Mutating a nanobody against a CdiI immunity protein domain

The target was a CdiI immunity protein domain-containing protein from Pseudonocardiaceae, possibly represented here by a single domain.

Target sequence: MNDQITPHEQRTQALRDLVELRIPVRAATSALSRFNWDSEDELVPLTRGDAIRVLRGYLDQTLNTEDIQLWAESLEGRDDVGREPGFADQLTEFLFEVATPELAGPLTPELAQRWIATFSTGSTHK

The site was a surface of helices and loops, where acidic residues such as Asp38, Glu73, Glu76 and Asp79 lay alongside the aromatic rings of Trp37 and Phe96.

The binder was a nanobody, numbered sequentially along its chain rather than by an antibody scheme.

Starting sequence: QVQLVESGGGLVQAGGSLRLSCAASGITLSIYVNGWYRQAPGKERELVAGIRLRGGITYYADSVKGRFTISRDNAKNTVYLQMNSLKPEDTAVYYCAAKDILKLGTYYWGQGTQVTVSS

In silico complex, binder last:
Amino acid sequence: MNDQITPHEQRTQALRDLVELRIPVRAATSALSRFNWDSEDELVPLTRGDAIRVLRGYLDQTLNTEDIQLWAESLEGRDDVGREPGFADQLTEFLFEVATPELAGPLTPELAQRWIATFSTGSTHK
Amino acid sequence: QVQLVESGGGLVQAGGSLRLSCAASGITLSIYVNGWYRQAPGKERELVAGIRLRGGITYYADSVKGRFTISRDNAKNTVYLQMNSLKPEDTAVYYCAAKDILKLGTYYWGQGTQVTVSS
């Protein structure tokens, strides 16, 4: 397999690793820290599925609150991270609340369940 | 009305230091993504350093890493750029920016401050 990838491909992979939790949050944010967050293009979408995965990780205690906060803060305000169509406002509000507990209040099991319910509406059924 | 006012630019010899300040009114910087951008003549504006909501996540362009430090004083609603070991290629107009994370694509910009580094 070809091990060489361009800086653009490296950036996209680093974003995907963080957004989709393909590797631990702290490692993903470290790998992403060398790349600019401004972009004319969205490279990776943030989806409701990604948000639900994080929320379930909180509820089943596989992700601690510090990791979830770091995840959200690292994604917030990046031009290269898109939003699932139809859910941009909800996903943006979700990131802000999780990243900024001093303003929005702490994440709780009740809040996490409410967000999961919100993001589960309109699920794709084929 | 939102205002971002940069100060601290000027003429400095290579190897010197400058500290830029960006004082904000009409917004609270700590709930924005803050950045310093620069634009040299004939070049596109580039993000030089960024600081996120908590100040625990920063970004530096490779060309300035190890020489520039971004920081924020939330009590003074001010973001800073400490520029050390300045080089002639750092010559540019420097702009403070605040990116609204709740209204995607919305930026507030200062008027800019000139930094000129002579050899």

All complexes were modeled, so structures and binding outcomes alike were predictions, not measurements. Each mutant was made from, and compared with, the working design, meaning the best so far. Initially this was the starting nanobody, which could not be placed reliably on the target.

1. Y59R/K99R put arginines in place of a CDR2 tyrosine and a CDR3 lysine, neither with an assignable target contact. The result was a predicted loss. The mutant's position was also uncertain, so no contact could explain it.

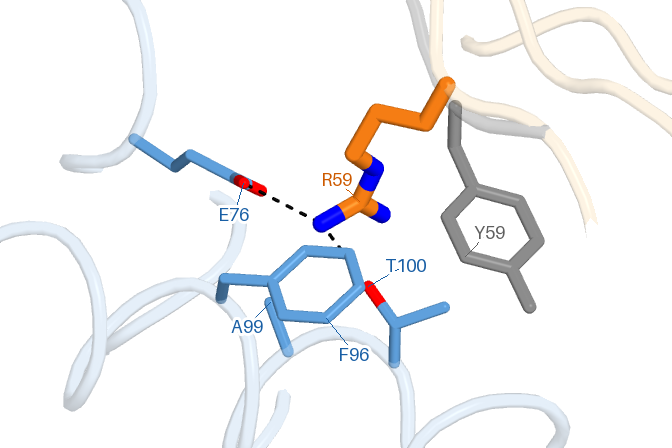
Y59R near target Glu76, Phe96, Ala99 and Thr100, with the old binder laid onto the new pose, the old side chain gray, the new one orange and target residues blue. Here and below, any dashes link polar atoms that lie close in one sampled model; the text follows the consensus of the predictions, so the two can differ.

2. R52H/I57H replaced a positive and a hydrophobic CDR2 residue, whose partners were unknown, with histidines. A loss was predicted. The shorter, mostly neutral side chain at 52 and the more polar one at 57 left the binding mode unresolved.

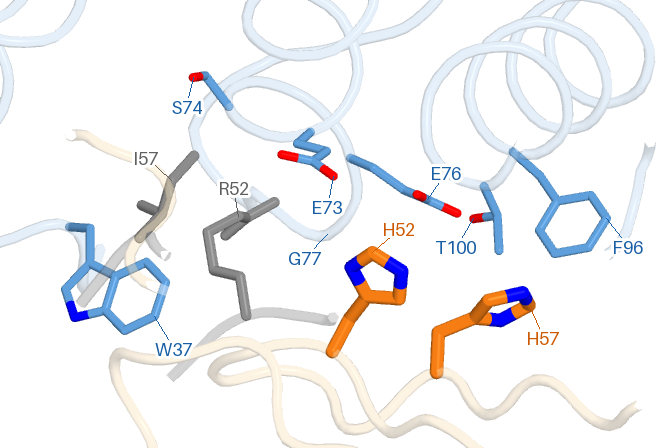
R52H and I57H with target Trp37, Glu73, Glu76 and Phe96.

3. I31S/R54M made a CDR1 residue small and polar and removed a CDR2 charge, at positions with no established contacts. The pair brought a predicted loss. Giving up a positive charge may have been costly against an acidic target, but no dependable complex supported this.

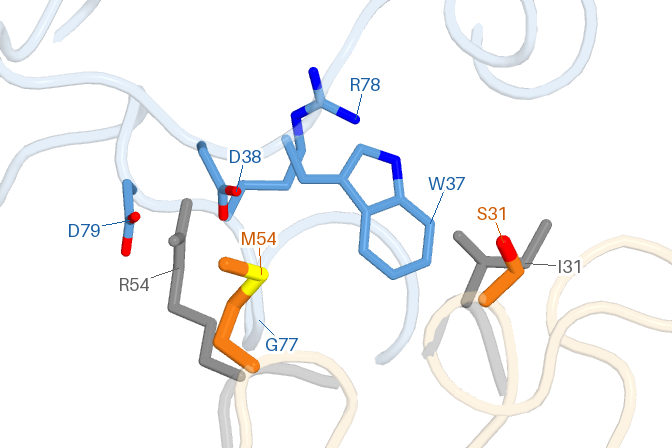
R54M and I31S near target Trp37, Asp38 and Asp79, with the old binder laid onto the new pose.

4. R52K/I101V/K103R made conservative swaps in CDR2 and CDR3, again without known partners. Predicted binding fell. Charge was preserved and only side-chain shapes changed, but the model was too uncertain to show which mattered.

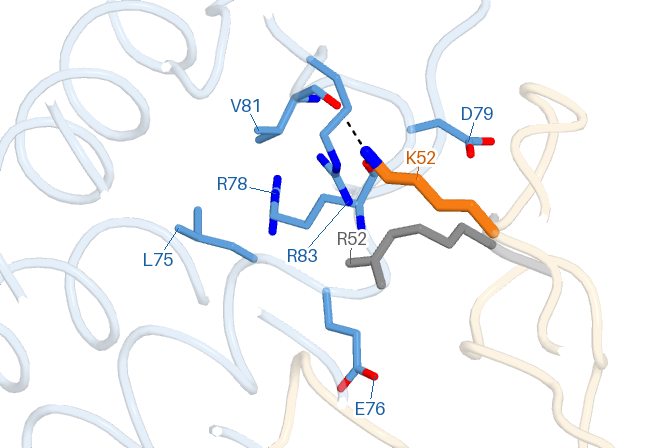
R52K near target Glu76, Arg78 and Asp79, with the old binder laid onto the new pose.

5. L53G/L102F removed a leucine side chain from CDR2 and made one in CDR3 aromatic; neither had a defined contact. This gave a predicted loss. The nanobody still lacked a credible placement, leaving the cause open.

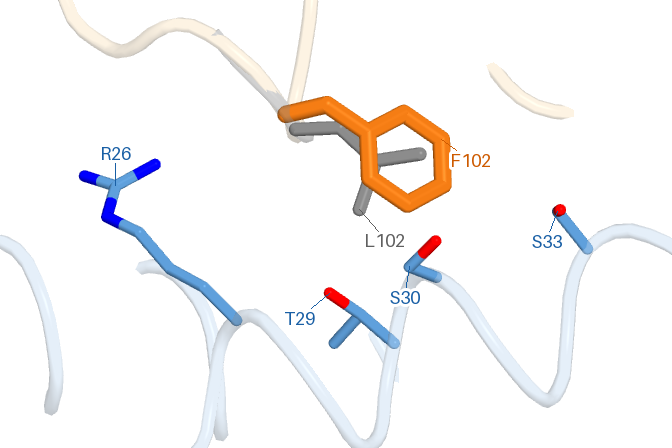
L102F near target Arg26, Thr29, Ser30 and Ser33, with the old binder laid onto the new pose.

6. L53R/R54S effectively moved an arginine back one place in CDR2, where contacts remained undefined. The models predicted a loss. They again gave no trustworthy interface from which to read a reason.

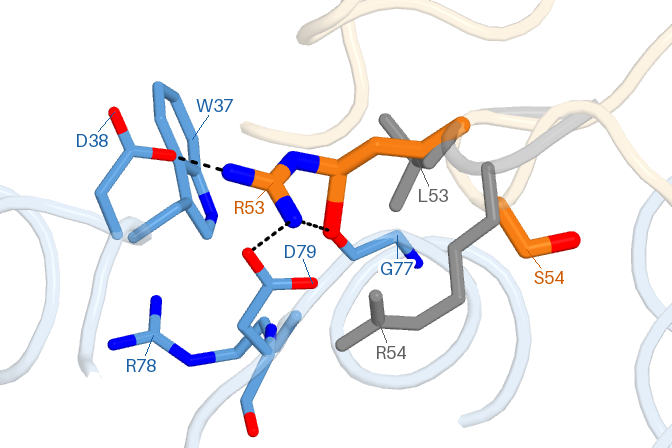
R54S and L53R near target Trp37, Asp38 and Asp79, with the old binder laid onto the new pose.

7. L53R/L104Q replaced leucines of unknown role in CDR2 and CDR3 with arginine and glutamine. A predicted gain made this the working design. The nanobody now had a defined position, with the backbone of Arg53 hydrogen-bonded to target Glu73 and Gln104 grazing target Arg83 and Thr92. Unlike mutant 6, it had arginines at both 53 and 54, which plausibly suited the acidic surface, although Gln104 may also have contributed.

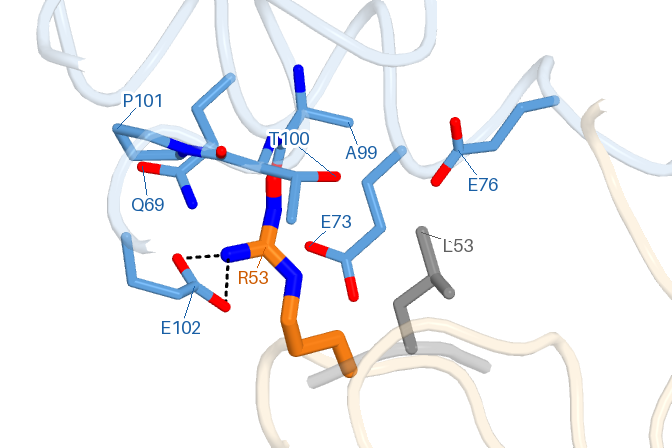
L53R with target Glu73, Glu76, Thr100 and Glu102.

8. I57E/L102F changed CDR2 Ile57, which rested against target Leu70, and CDR3 Leu102, which lay on target Phe96. Predicted binding was essentially unchanged, and neither mutation was kept. Glu57 only brushed the target's Thr29, Leu70 and Ser74, while Phe102 met its Thr92 as well as Phe96. Packing added in one loop may have offset packing lost in the other.

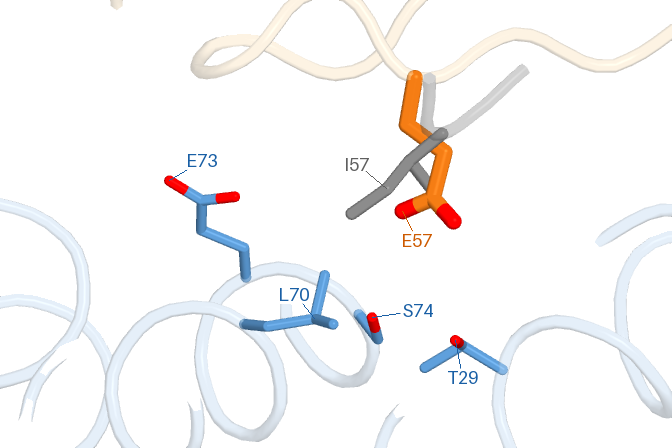
I57E with target Thr29, Leu70, Glu73 and Ser74.

9. R52Q/Y107R removed an arginine from CDR2 and added one to CDR3. Arg52 had lain against target Trp37 and hydrogen-bonded to the backbone of Glu73 and Glu76, close to the target's positive Arg78. Tyr107 had hydrogen-bonded to target Asp38 and Asp79. The predicted gain was large, and both mutations entered the working design. Gln52 packed against Trp37 and Glu73, and Arg107 formed salt bridges with Asp38 and Asp79. Positive charge had moved from beside a like charge to opposite ones, a likely explanation, though neither mutation was tested alone.

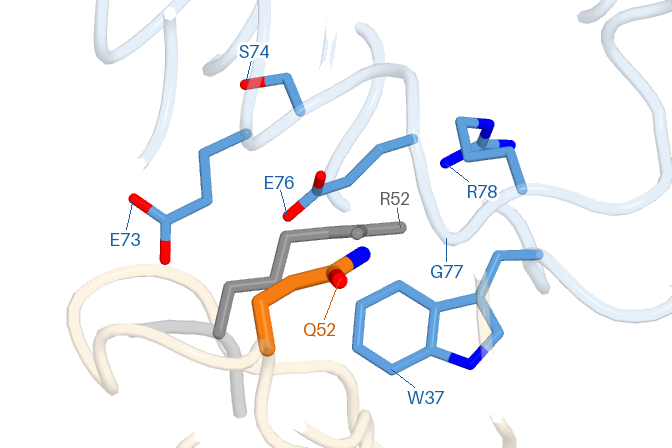
R52Q with target Trp37, Glu73, Glu76 and Arg78.

10. Y59G/I101V trimmed CDR2 Tyr59, which covered the target's Phe35, Asn36 and Trp37, and CDR3 Ile101, which pressed on its Glu76 and Phe96. A large predicted loss followed. The nanobody could no longer be positioned with confidence, probably because packing had been cut back in separate parts of the interface at once.

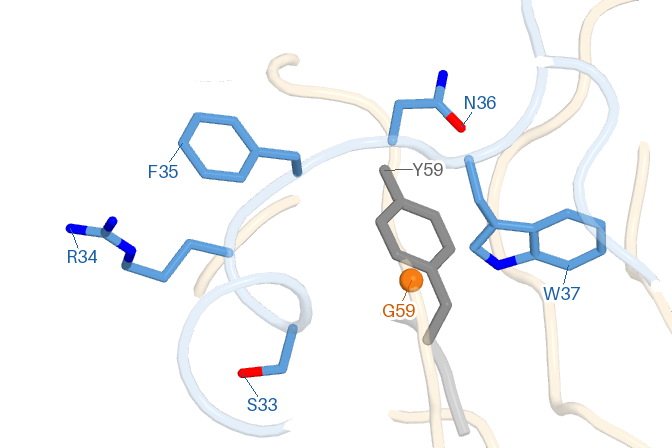
Y59G with target Phe35, Asn36 and Trp37.

11. R54Y/Y59F altered two CDR2 residues. Arg54 had made a salt bridge with target Glu102, packed on Glu73 and hydrogen-bonded to it through its own backbone; Tyr59 had covered the target's Phe35 to Trp37 stretch. The outcome was a large predicted loss. Phe59 preserved that packing, whereas Tyr54 kept the backbone bond and leaned on target Thr100 but could not form the salt bridge. The missing charge was the likelier cause, although the lost hydroxyl at 59 could not be excluded.

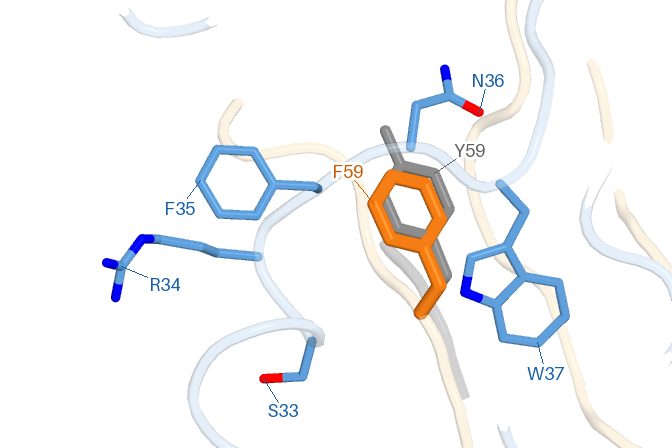
Y59F with target Phe35, Asn36 and Trp37.

12. V33D/G50Q/Q104L changed all three CDRs. Val33 had packed against target Trp37, Gly50 had hardly reached it, and Gln104 had skimmed target Arg83. Together they gave a predicted gain and were carried into the working design. Gln50 lay against Trp37 and hydrogen-bonded to its backbone and to target Asp38, while the restored Leu104 packed on Arg83. Binder Gln52 exchanged its packing for a hydrogen bond to target Glu76. Filling the space beside glycine with a polar side chain probably helped, and Asp33, close to the like-charged Glu76, may merely have been tolerated.

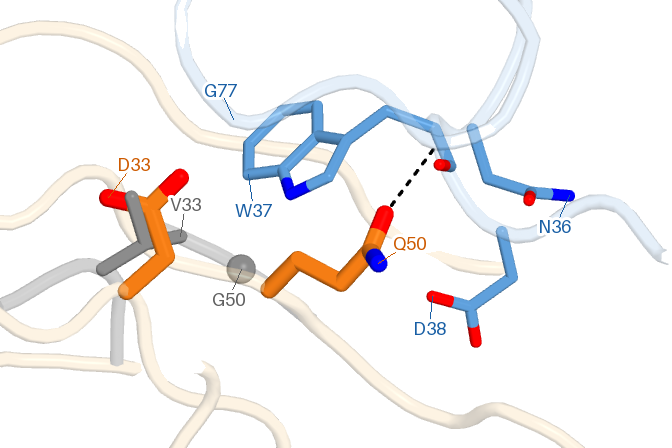
G50Q and V33D with target Asn36, Trp37, Asp38 and Gly77.

13. Q52D/Y59G/I101T replaced the glutamine bonded to target Glu76, the tyrosine lying along target Arg34 to Trp37, and the isoleucine against target Glu76 and Phe96. The predicted loss was large. Asp52 put negative charge near target Glu73, Gly59 barely reached target Ser33, and Thr101 kept Glu76 but lost Phe96. Binder Gln50 also lost its bond to Asp38. Repulsion and reduced packing could both have contributed.

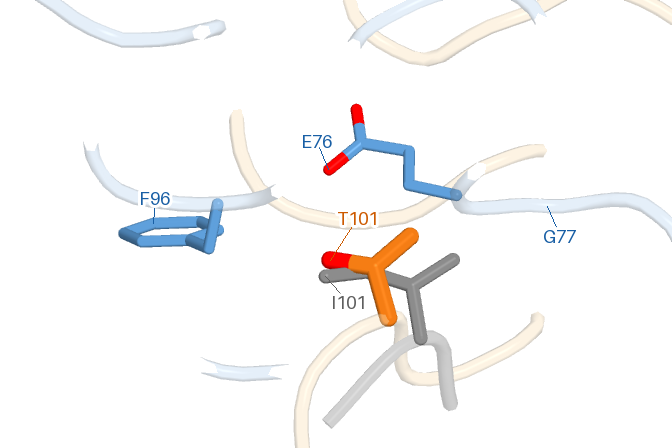
I101T with target Glu76, Gly77 and Phe96.

14. Q52R/R107Y restored the starting residues where Gln52 had hydrogen-bonded to target Glu76 and Arg107 had paired with target Asp79. The reversal produced a predicted loss. Arg52 packed on the target's Trp37 and Gly77 and bonded to the backbone of Glu73 and Ser74, but again lay near Arg78. Tyr107 offered Asp38 and Asp79 only neutral hydrogen bonds. This supported the charge-placement reading of mutant 9, still without separating the two positions.

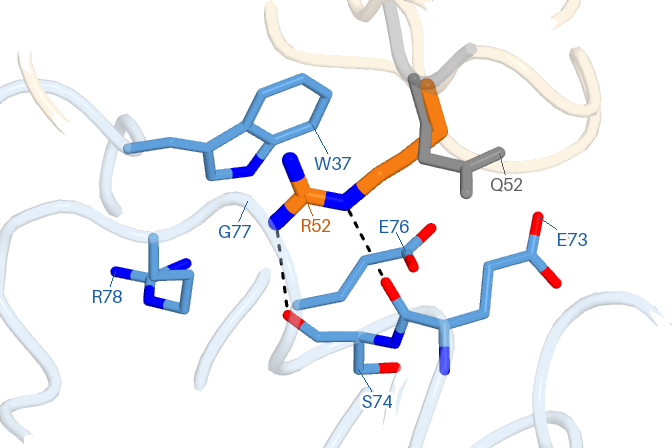
Q52R with target Trp37, Glu73, Ser74 and Arg78.

15. Q52R/R53A changed neighbors in CDR2. Gln52 had hydrogen-bonded to target Glu76, while Arg53 had formed a salt bridge with it, packed on target Phe96 and hydrogen-bonded to Thr100. Predicted binding dropped sharply. Ala53 made no lasting contact, and Arg52 met Trp37 and the backbone of Glu73 and Glu76. Binder Arg54 switched its salt bridge from Glu73 to Glu76. Arginines on either side apparently could not substitute for the one at 53.

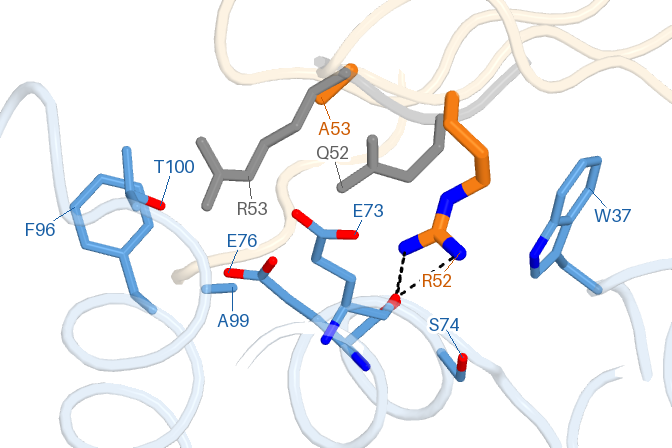
Q52R and R53A with target Trp37, Glu73, Glu76, Phe96 and Thr100.

16. Q50G/R53V removed the glutamine that held target Trp37 and Asp38 and the arginine that engaged target Glu76, Phe96 and Thr100. Here the models predicted a large loss. Gly50 scarcely touched Trp37, Val53 found no stable partner, and binder Gln52 lost its bond to Glu76. Valine, like alanine, seemed to lack the reach and charge needed at 53, though losing Gln50 probably shared the blame.

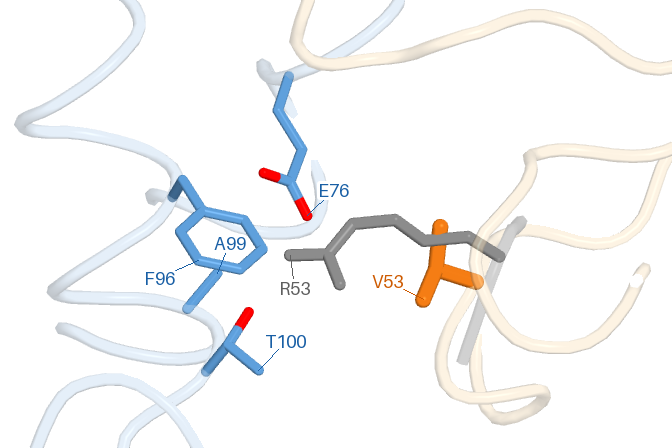
R53V with target Glu76, Phe96, Ala99 and Thr100.

17. Y59I/R107K replaced the tyrosine along target Arg34 to Trp37 and the arginine paired with target Asp79. This mutant showed a predicted loss. Ile59 still covered Phe35 to Trp37 but missed Arg34, and Lys107 paired with Asp38 instead of Asp79. Hydrophobicity and charge were retained, so the ring's breadth or the guanidinium group's geometry may have mattered.

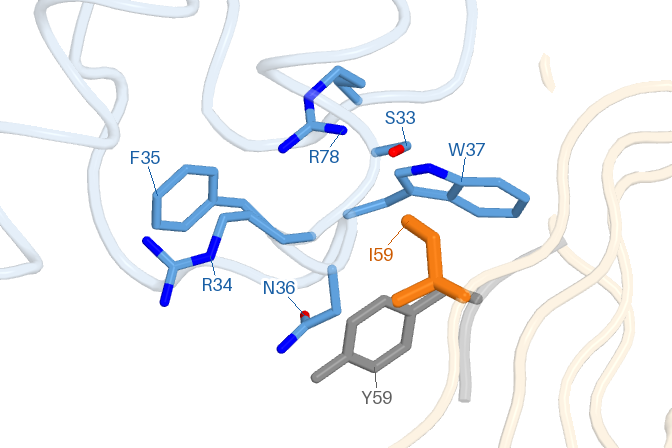
Y59I with target Arg34, Phe35, Asn36 and Trp37.

The best design overall was mutant 12, which differed from the start by V33D/G50Q/R52Q/L53R/Y107R. It had a confidently modeled interface and a large predicted gain over the starting nanobody.

Final sequence: QVQLVESGGGLVQAGGSLRLSCAASGITLSIYDNGWYRQAPGKERELVAQIQRRGGITYYADSVKGRFTISRDNAKNTVYLQMNSLKPEDTAVYYCAAKDILKLGTRYWGQGTQVTVSS

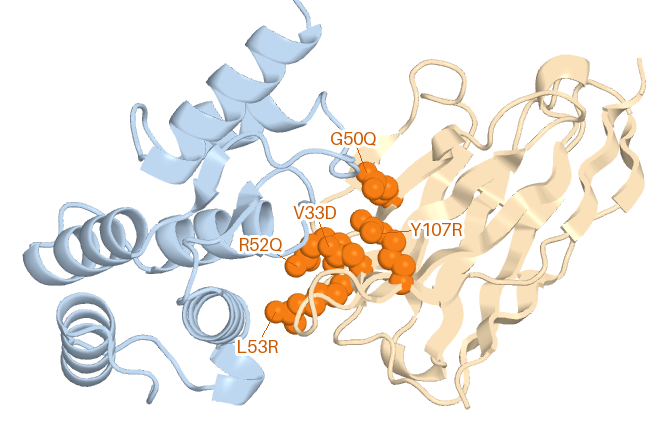
The whole final complex, with the target pale blue, the binder pale orange and side chains that differ from the start as orange spheres.

The predictions favored long, positive side chains aimed at the target's acids: binder Arg53 at Glu76, Arg54 at Glu73 and Glu102, Lys99 at Asp38 and Asp79, and Arg107 at Asp79. Between these, they favored neutral hydrogen bonders, with binder Gln50 meeting Trp37 and Asp38, and Gln52 meeting Glu76.

Packing completed the modeled interface. Binder Tyr59 spread along the target's Arg34 to Trp37, Ile57 lay against Trp37, and Ile31, Ile101 and Leu102 gathered on Phe96. Leu104 rested on target Arg83, while framework Tyr37 and Leu47 met target Asp38 and Asn36.

Since mutations always came in combination, each preference remained an inference. The predictions argued against shrinking positions 50, 59 or 101, removing the positive charge at 53, 54 or 107, and placing either charge at 52, which lay between the target's Glu73 and Arg78.